User: The target is a cytoplasmic protein from Flavobacteriaceae: MQEPLFDHKLLIEMAWYKMPFGAHKGRFLSELPEAYYVWFRRQGFPEGKLGNYMQSVYDMKVNGIEEMLREIRRNTVNDRPVF
The starting binder is an antibody Fv: VH: EVQLVESGGGLVQPGGSLRLSCAASGFTFSDDFMNWVRQAPGKGLEWVGEIRNKYSSYTTHYAESVKGRFTISRDDSKNSLYLQMNSLKTEDTAVYYCARDFSPGASSPDGDDNESPWGQGTTVTVSS VL: DIVMTQTPLSLSVTPGQPASISCKSSQSHQDSLGINYLNWVLQKPGQSPQRLIYEASNRDSGVPDRFSGSGSGTDFTLKISRVEAEDVGVYYCMQLELPHTFGQGTKLEIK

Co-folded model of the target and the binder:
């Protein structure tokens, strides 16, 4: 079921978004280590879309619902966002 | 091998301006946060400021002692970091180092980067 | 600004003997996962500074086993189990909250 806080399209984009730099470049945001997110929260998330997505994914990890992003990827494998 | 080479130091009068450069090679400069650190003669190390990468919108942070007078910028196409120093004071006299990676979580580890990312320094003397 | 206090400020050691440097912070540097955001930096005579230890206790590549970092939160220690002549220089702790700050430095000499 779609979460009321997020646009369905936005959730699909978040699920497929990859880290564009750093030690985990190319990994899906759901697959970044929690310690990496804690570091960014302490030091400041990136600006713009990437930072907003990272903050949302971190919130999902803290609340134990990040598996929803993996489920979205499985259900949209033939309908991926173009970034 | 990582290389950072500072340049642009010299003698300048109080109230003057100077622009330092740092040429980088041996790593993906555009992904890194970059820093300036200085050391006054016979004194310890003082962090001057940082500039983040394009994904953090090149956000800058400064030590209080230089805020409003110094501006950090970068040109990723030239692998270059800059420090514009305005309204210079005698207490700005120091060797200025550029450095990458103080924060191993964000831009580091760059995989197997196991060396200090500091340059050799360039000397700024602010004197009448 | 976070104040980093090093003790001692100067240390004179007979070769082969241990050395210990304390770094205390006005604020905790430990995150919710137990990671401590503190580095140790060495500046050898006539050279640029170089990182020795990151995250309080992890040695950089090429740093000898005789160097060890420990501590957490606000209290950190760098130990050299057997000081060698090449270890002379000034040791700084550095905290990684913005704005970054260094300790005053500890000058290590051989006597």
């Amino acid at each position: 079921m779609q979460e009321p806080l997020f646009d369905h399209k936005l959730l699909i984009e978040m699920a497929w978004y990859k880290m564009p730099f750093g030690a985990h470049k190319g990994r899906f945001l759901s697959e970044l280590p929690e310690a990496y997110y804690v570091w960014f929260r302490r030091q400041g998330f990136p600006e713009g879309k990437l930072g907003n997505y990272m903050q949302s994914v971190y919130d999902m990890k803290v609340n134990g619902i990040e598996e929803m992003l993996r489920e979205i990827r499985r259900n949209t494998v033939n309908d991926r966002p173009v970034f | 091998e990582v290389q950072l080479v500072e340049s642009g130091g010299g003698l300048v009068q109080p109230g003057g301006s100077l622009r330092l450069s740092c040429a980088a090679s041996g790593f993906t400069f555009s992904d890194d946060f970059m820093n300036w650190v200085r050391q006054a003669p016979g004194k310890g190390l003082e962090w001057v400021g940082e500039i983040r990468n394009k994904y953090s919108s090149y956000t800058t942070h400064y030590a209080e002692s230089v805020k409003g007078r110094f501006t950090i910028s970068r040109d990723d196409s030239k692998n270059s970091l800059y420090l514009q120093m305005n309204s210079l004071k005698t207490e700005d006299t120091a060797v200025y180092y550029c450095a990458r990676d103080f924060s191993p979580g964000a831009s580091s580890p760059d995989g197997d980067d196991n060396e200090s990312p500091w340059g050799q320094g360039t000397t700024v003397t602010v004197s009448s | 600004d976070i104040v980093m206090t090093q003790t001692p400020l100067s240390l004179s050691v007979t070769p082969g003997q241990p050395a210990s440097i304390s770094c205390k912070s006005s604020q905790s540097h430990q995150d919710s996962l137990g990671i401590n955001y503190l580095n140790w930096v060495l500046q050898k005579p006539g050279q640029s500074p170089q990182r020795l230890i990151y995250e309080a206790s992890n040695r950089d590549s090429g740093v000898p086993d005789r160097f060890s970092g420990s501590g957490s939160g606000t209290d950190f220690t760098l130990k050299i189990s057997r000081v060698e002549a090449e270890d002379v220089g000034v040791y700084y702790c550095m905290q990684l909250e913005l704005p970054h700050t260094f300790g005053q430095g500890t000058k290590l000499e051989i006597k």
Where do they meet?

Expert: The site combines a helical face, including target A35, Y36, V38, W39, R42 and Q43, with loops around F21 and P46. Binder residues carry HC or LC for the heavy or light chain, each numbered sequentially, and residues without a prefix are the target's. All structures and effects on binding here are a prediction model's guesses, presumably sensible but not measured.

User: What does HC R52Y do in CDR-H2?

Expert: It is predicted to diminish binding greatly. HC R52 hydrogen-bonds to the backbone of Q43, a bond that tyrosine may be unable to reproduce. The variant cannot be placed reliably on the target, so that explanation is tentative. The start remains the parent sequence, on which the next trial builds.

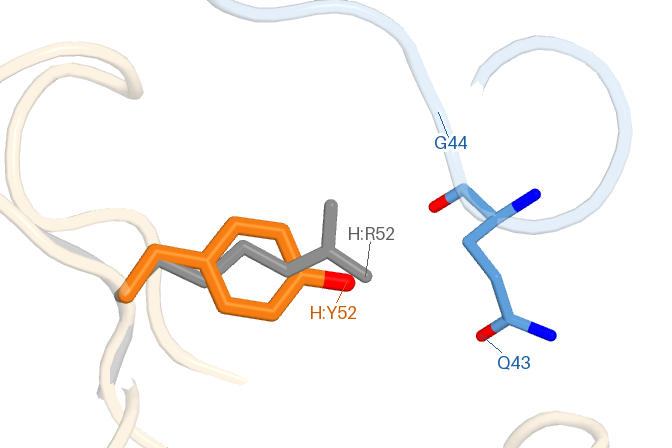
HC R52Y is overlaid on the parent's pose near Q43 and G44, with the old side chain gray, the new one orange and target residues blue. Each close-up shows one of several predicted models, with close polar atoms joined by dashes; only those that persist from model to model count as bonds in the text.

User: What about HC S57D in CDR-H2 with LC S32F in CDR-L1?

Expert: The pair is predicted to bind far worse and is dropped. In the parent sequence, HC S57 rests against E47, while LC S32 grazes V38 and R41. An aspartate might repel E47, but the variant has no trustworthy pose, and neither substitution can be blamed alone.

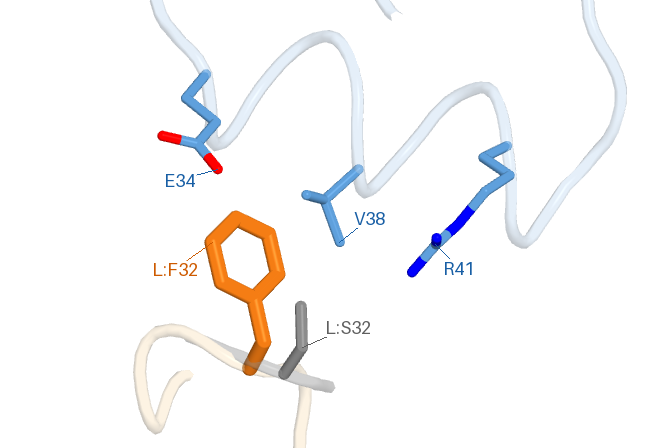
LC S32F is overlaid on the parent's pose beside E34, V38 and R41.

User: And HC G105F in CDR-H3?

Expert: This substitution is predicted to boost binding, and it joins the parent sequence. The glycine offers only a backbone hydrogen bond to Y36. Phenylalanine lies against A35, Y36 and W39, and its backbone bonds with that of A23 instead. HC F33 also gains contact with F21. Covering the helix's nonpolar patch with a ring probably explains the gain.

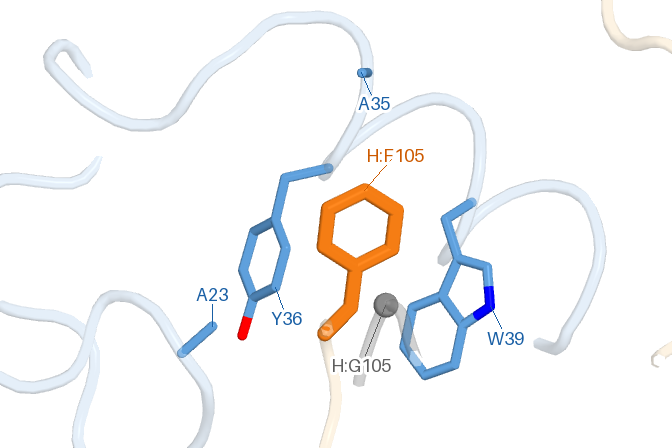
HC G105F is shown with A23, A35, Y36 and W39.

User: How do HC S57T and HC F105V fare together?

Expert: They are predicted to diminish binding, so neither is kept. HC T57 touches E47 as the serine does. HC V105 keeps the A23 bond, contacts Y36 and W39 and adds a backbone bond to Y36, but no longer reaches A35. The smaller side chain may cover the patch less well, though the threonine could also contribute.

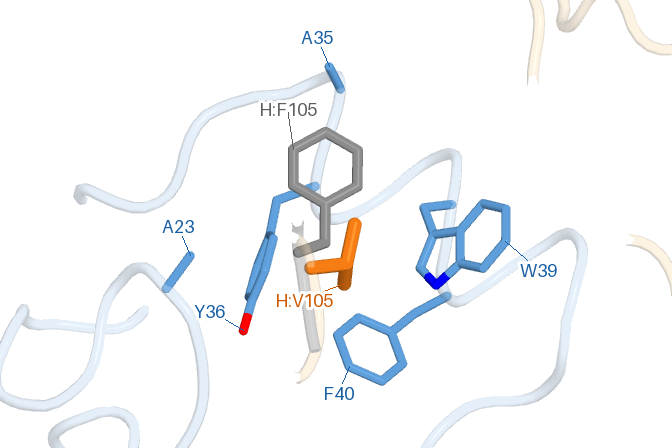
HC F105V is shown with A23, A35, Y36, W39 and F40.

User: What happens with LC Y37F in CDR-L1?

Expert: The variant is predicted to bind worse, and tyrosine stays. LC Y37 sits against W39 and R42. Phenylalanine keeps both and adds A35 and V38, but LC L33 loses A35, HC F33 loses F21, and HC D31 loses its salt bridge to K25. Removing the hydroxyl seems to shift the interface at a cost that outweighs the new contacts.

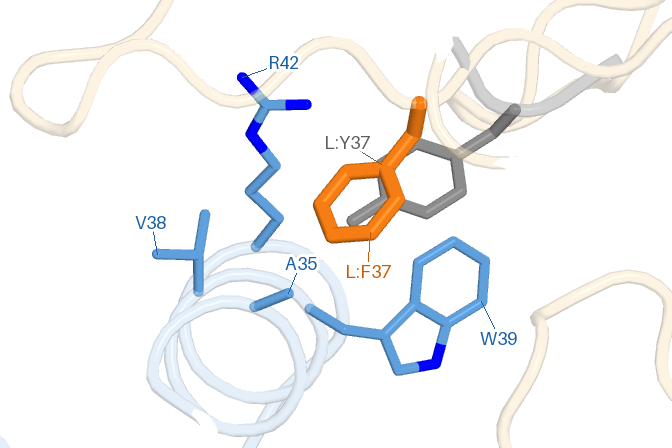
LC Y37F appears beside A35, V38, W39 and R42.

User: And LC L96R in CDR-L3?

Expert: It is predicted to diminish binding and is set aside. The backbone of LC L96 hydrogen-bonds to Q43, whereas the arginine only brushes W39. HC F105 also comes away from A35 and W39, and HC F33 from F21. A long, charged side chain here may disturb the neighbouring nonpolar packing.

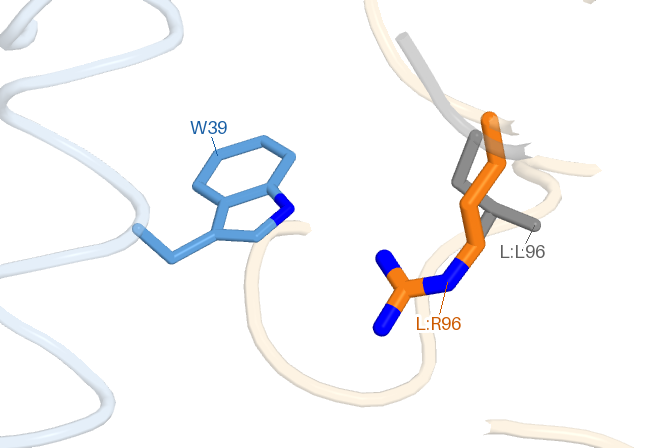
LC L96R is shown with W39.

User: What about LC D31E in CDR-L1 with LC L98D in CDR-L3?

Expert: This variant is predicted to bind far worse, leaving the parent sequence unchanged. LC D31 lies against V38 and R42, and glutamate keeps those contacts while adding salt bridges to R41 and R42. LC position 98 hardly reaches Q43 with either side chain. Elsewhere, LC I35 and LC Y37 gain V38, while HC F33 loses F21 and LC L33 loses A35. These contacts do not explain so large a drop.

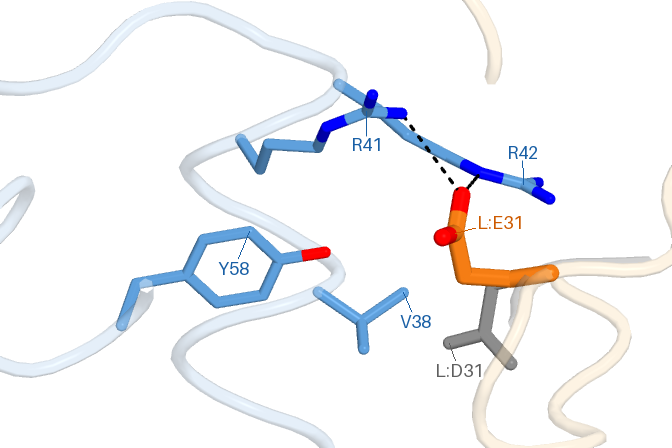
LC D31E is shown near V38, R41, R42 and Y58, with the old binder overlaid on the new pose.

User: What does LC D31G do?

Expert: It is predicted to diminish binding sharply, so aspartate is retained. Glycine gives up the contact with V38 and scarcely reaches R42, and LC Y37 loses R42 as well. The aspartate probably helps seat CDR-L1 on the helix, while glycine removes that surface and may loosen the loop.

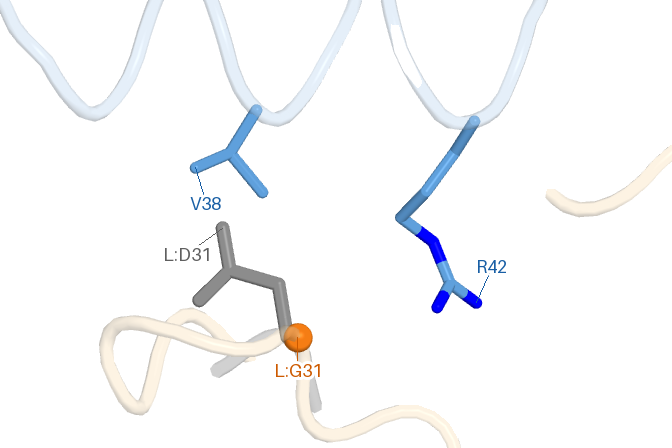
LC D31G appears with V38 and R42.

User: How about HC Y55F with HC S56L, both in CDR-H2?

Expert: Predicted binding is about the same, and the parent sequence stands. Like the tyrosine, HC F55 contacts P20, F21 and L50, although the backbone bond with E47 is gone. HC S56 only skims P46 and E47, while leucine settles against F21 and P46. LC L96 also loses its bond to Q43. The extra packing may offset the lost hydrogen bonds.

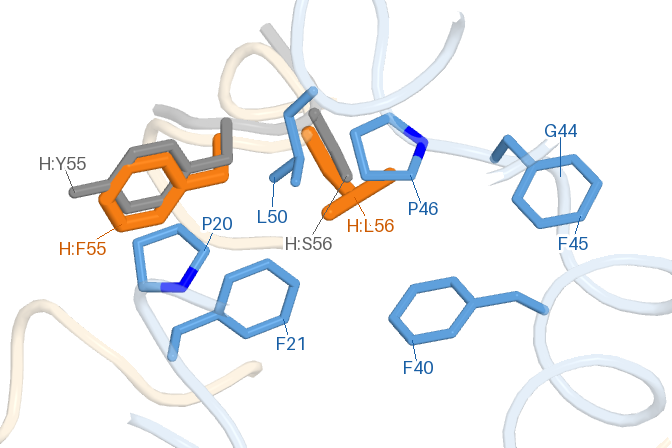
HC Y55F and HC S56L are shown among P20, F21, F40, P46 and L50.

User: And LC E97D in CDR-L3?

Expert: The variant is predicted to bind better and becomes the parent sequence. Both acids form a salt bridge with R42, but with aspartate the backbones of LC S28 and LC Q30 also hydrogen-bond to that arginine. The shorter side chain plausibly holds R42 where CDR-L1 can reach it.

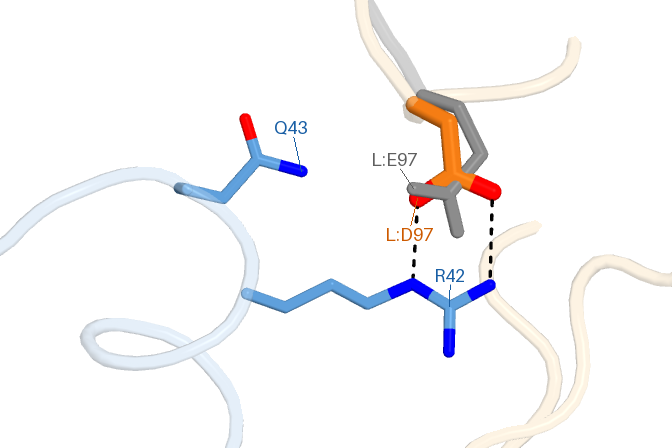
LC E97D is shown with R42 and Q43.

User: What does HC Y55L do?

Expert: Leucine is predicted to diminish binding and is not kept. It still touches P20 and F21 but loses L50 and the backbone bond with E47. Phenylalanine lacks that bond too in the earlier, neutral pair, yet keeps L50, which suggests that the reach of an aromatic ring matters here.

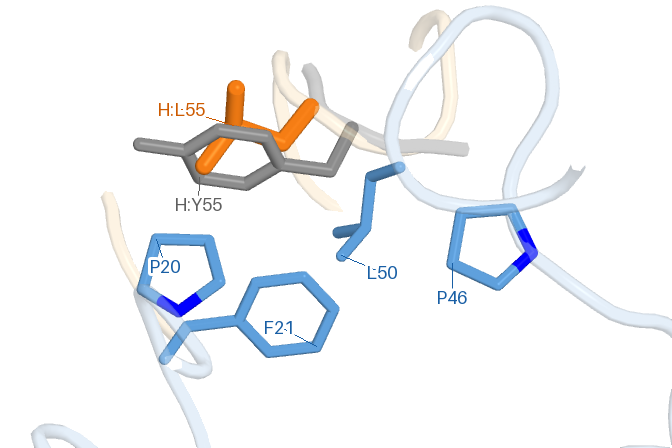
HC Y55L appears among P20, F21, P46 and L50.

User: What about HC N53V in CDR-H2?

Expert: It is predicted to bind worse, so asparagine stays. Either side chain contacts F21, and the differences lie elsewhere. HC Y55 loses L50 and its E47 bond, and HC F105 loses its A23 bond, while HC F33 gains W39 and HC S56 gains P46. The branched valine may nudge the loop into a less favourable position.

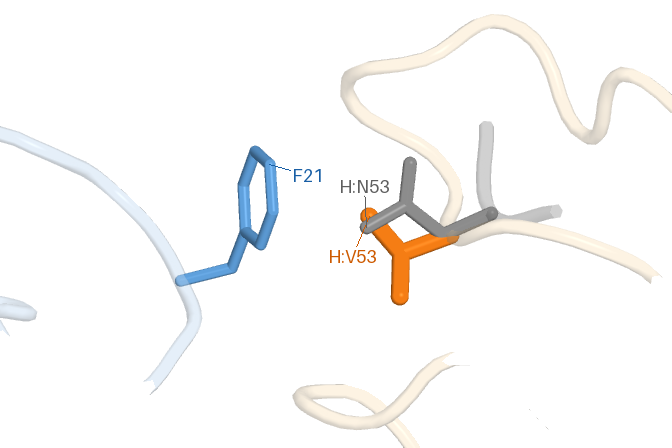
HC N53V is shown beside F21.

User: How does HC S56W fare with HC S107V in CDR-H3?

Expert: Together they are predicted to boost binding, and both enter the parent sequence. Where HC S56 hardly meets the target, tryptophan nestles against F21, F40, F45 and P46 and hydrogen-bonds to the backbone of G44 and F45. HC position 107 trades a backbone bond with A23 for packing against F21. HC D31 exchanges its K25 salt bridge for a bond to the G22 backbone, and HC F33 and HC N53 leave F21. Burying a large ring among aromatic residues looks favourable, but this trial cannot divide the credit.

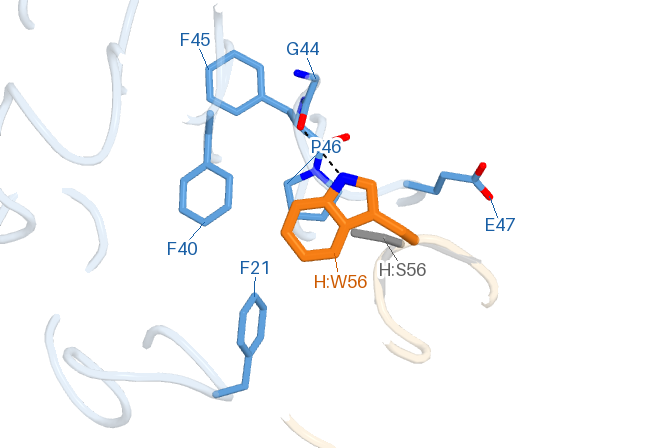
HC S56W is shown with F21, F40, G44, F45, P46 and E47.

User: And HC R52N with LC D97R?

Expert: That combination is predicted to bind far worse and is discarded. HC N52 only grazes Q43, losing the arginine's bond to its backbone. LC D97 forms a salt bridge with R42 and a hydrogen bond with Q43, whereas LC R97 puts a positive charge against R42. Both the repulsion and the lost bonds probably count, despite new contacts with G22, W39 and Q43 elsewhere.

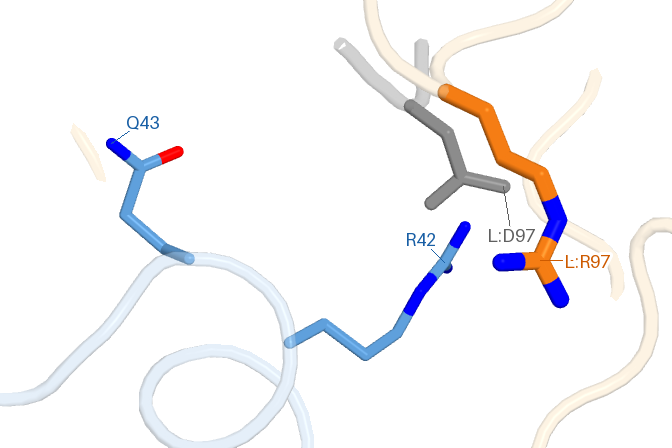
LC D97R appears next to R42 and Q43.

User: What happens with HC W56V?

Expert: It is predicted to diminish binding greatly, so tryptophan stays. Valine holds on to P46 alone, and HC R52 and HC Y55 lose their bonds to Q43 and E47. Earlier contacts with F21 and K25 return without making up the difference. Since HC V107 is still present, the tryptophan appears important in its own right, probably because it fills a space that valine cannot.

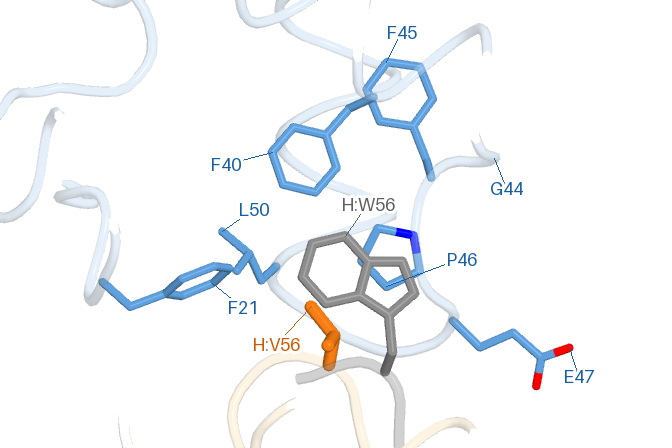
HC W56V is shown among F21, F40, G44, F45 and P46.

User: What about LC S32R?

Expert: It is predicted to leave binding essentially unchanged and is not carried forward. The serine just brushes V38, while arginine reaches out to hydrogen-bond with Y58, and HC P109 gains contact with G22. A polar bond at the rim may gain little over contact with water.

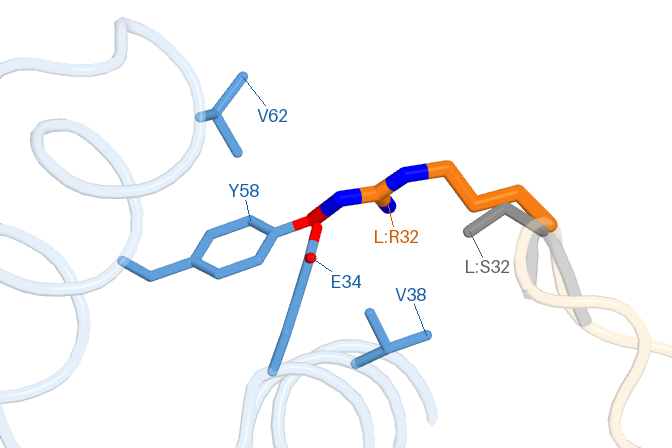
LC S32R is shown with E34, V38, Y58 and V62.

User: Which design comes out best overall?

Expert: The one carrying HC S56W, HC G105F, HC S107V and LC E97D. It is predicted to bind far better than the start, and its interface is modelled with confidence.

Its sequence is: VH: EVQLVESGGGLVQPGGSLRLSCAASGFTFSDDFMNWVRQAPGKGLEWVGEIRNKYWSYTTHYAESVKGRFTISRDDSKNSLYLQMNSLKTEDTAVYYCARDFSPFAVSPDGDDNESPWGQGTTVTVSS VL: DIVMTQTPLSLSVTPGQPASISCKSSQSHQDSLGINYLNWVLQKPGQSPQRLIYEASNRDSGVPDRFSGSGSGTDFTLKISRVEAEDVGVYYCMQLDLPHTFGQGTKLEIK

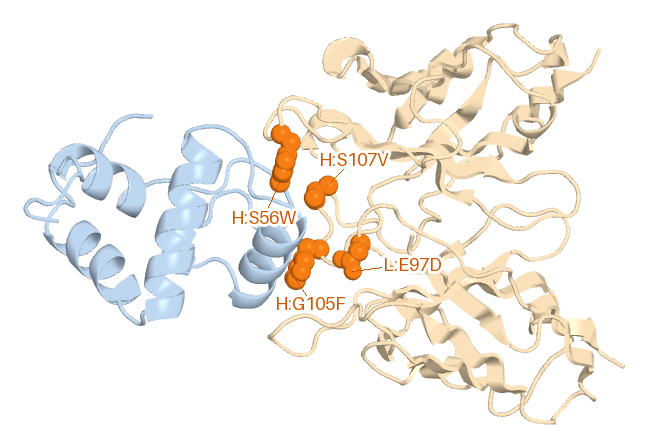
The whole final complex has the target in pale blue, the binder in pale orange and the side chains that differ from the start as orange spheres.

User: What does this target want from a binder?

Expert: The predictions favour aromatic side chains on its nonpolar patches: HC W56 among F21, F40, F45 and P46, HC F105 across A35, Y36 and W39, and a ring at HC position 55 reaching P20, F21 and L50. Around R42 and Q43 they favour a short acid at LC position 97 and arginine at HC position 52, with LC D31 and LC Y37 kept against the helix and HC N53 retained in CDR-H2.

They argue against replacing those rings with smaller aliphatic side chains, removing the side chain of LC D31 or the hydroxyl of LC Y37, and placing arginine at LC position 96 or, judging from a paired trial, 97. Extra salt bridges or hydrogen bonds at the rim do not reliably improve predicted binding.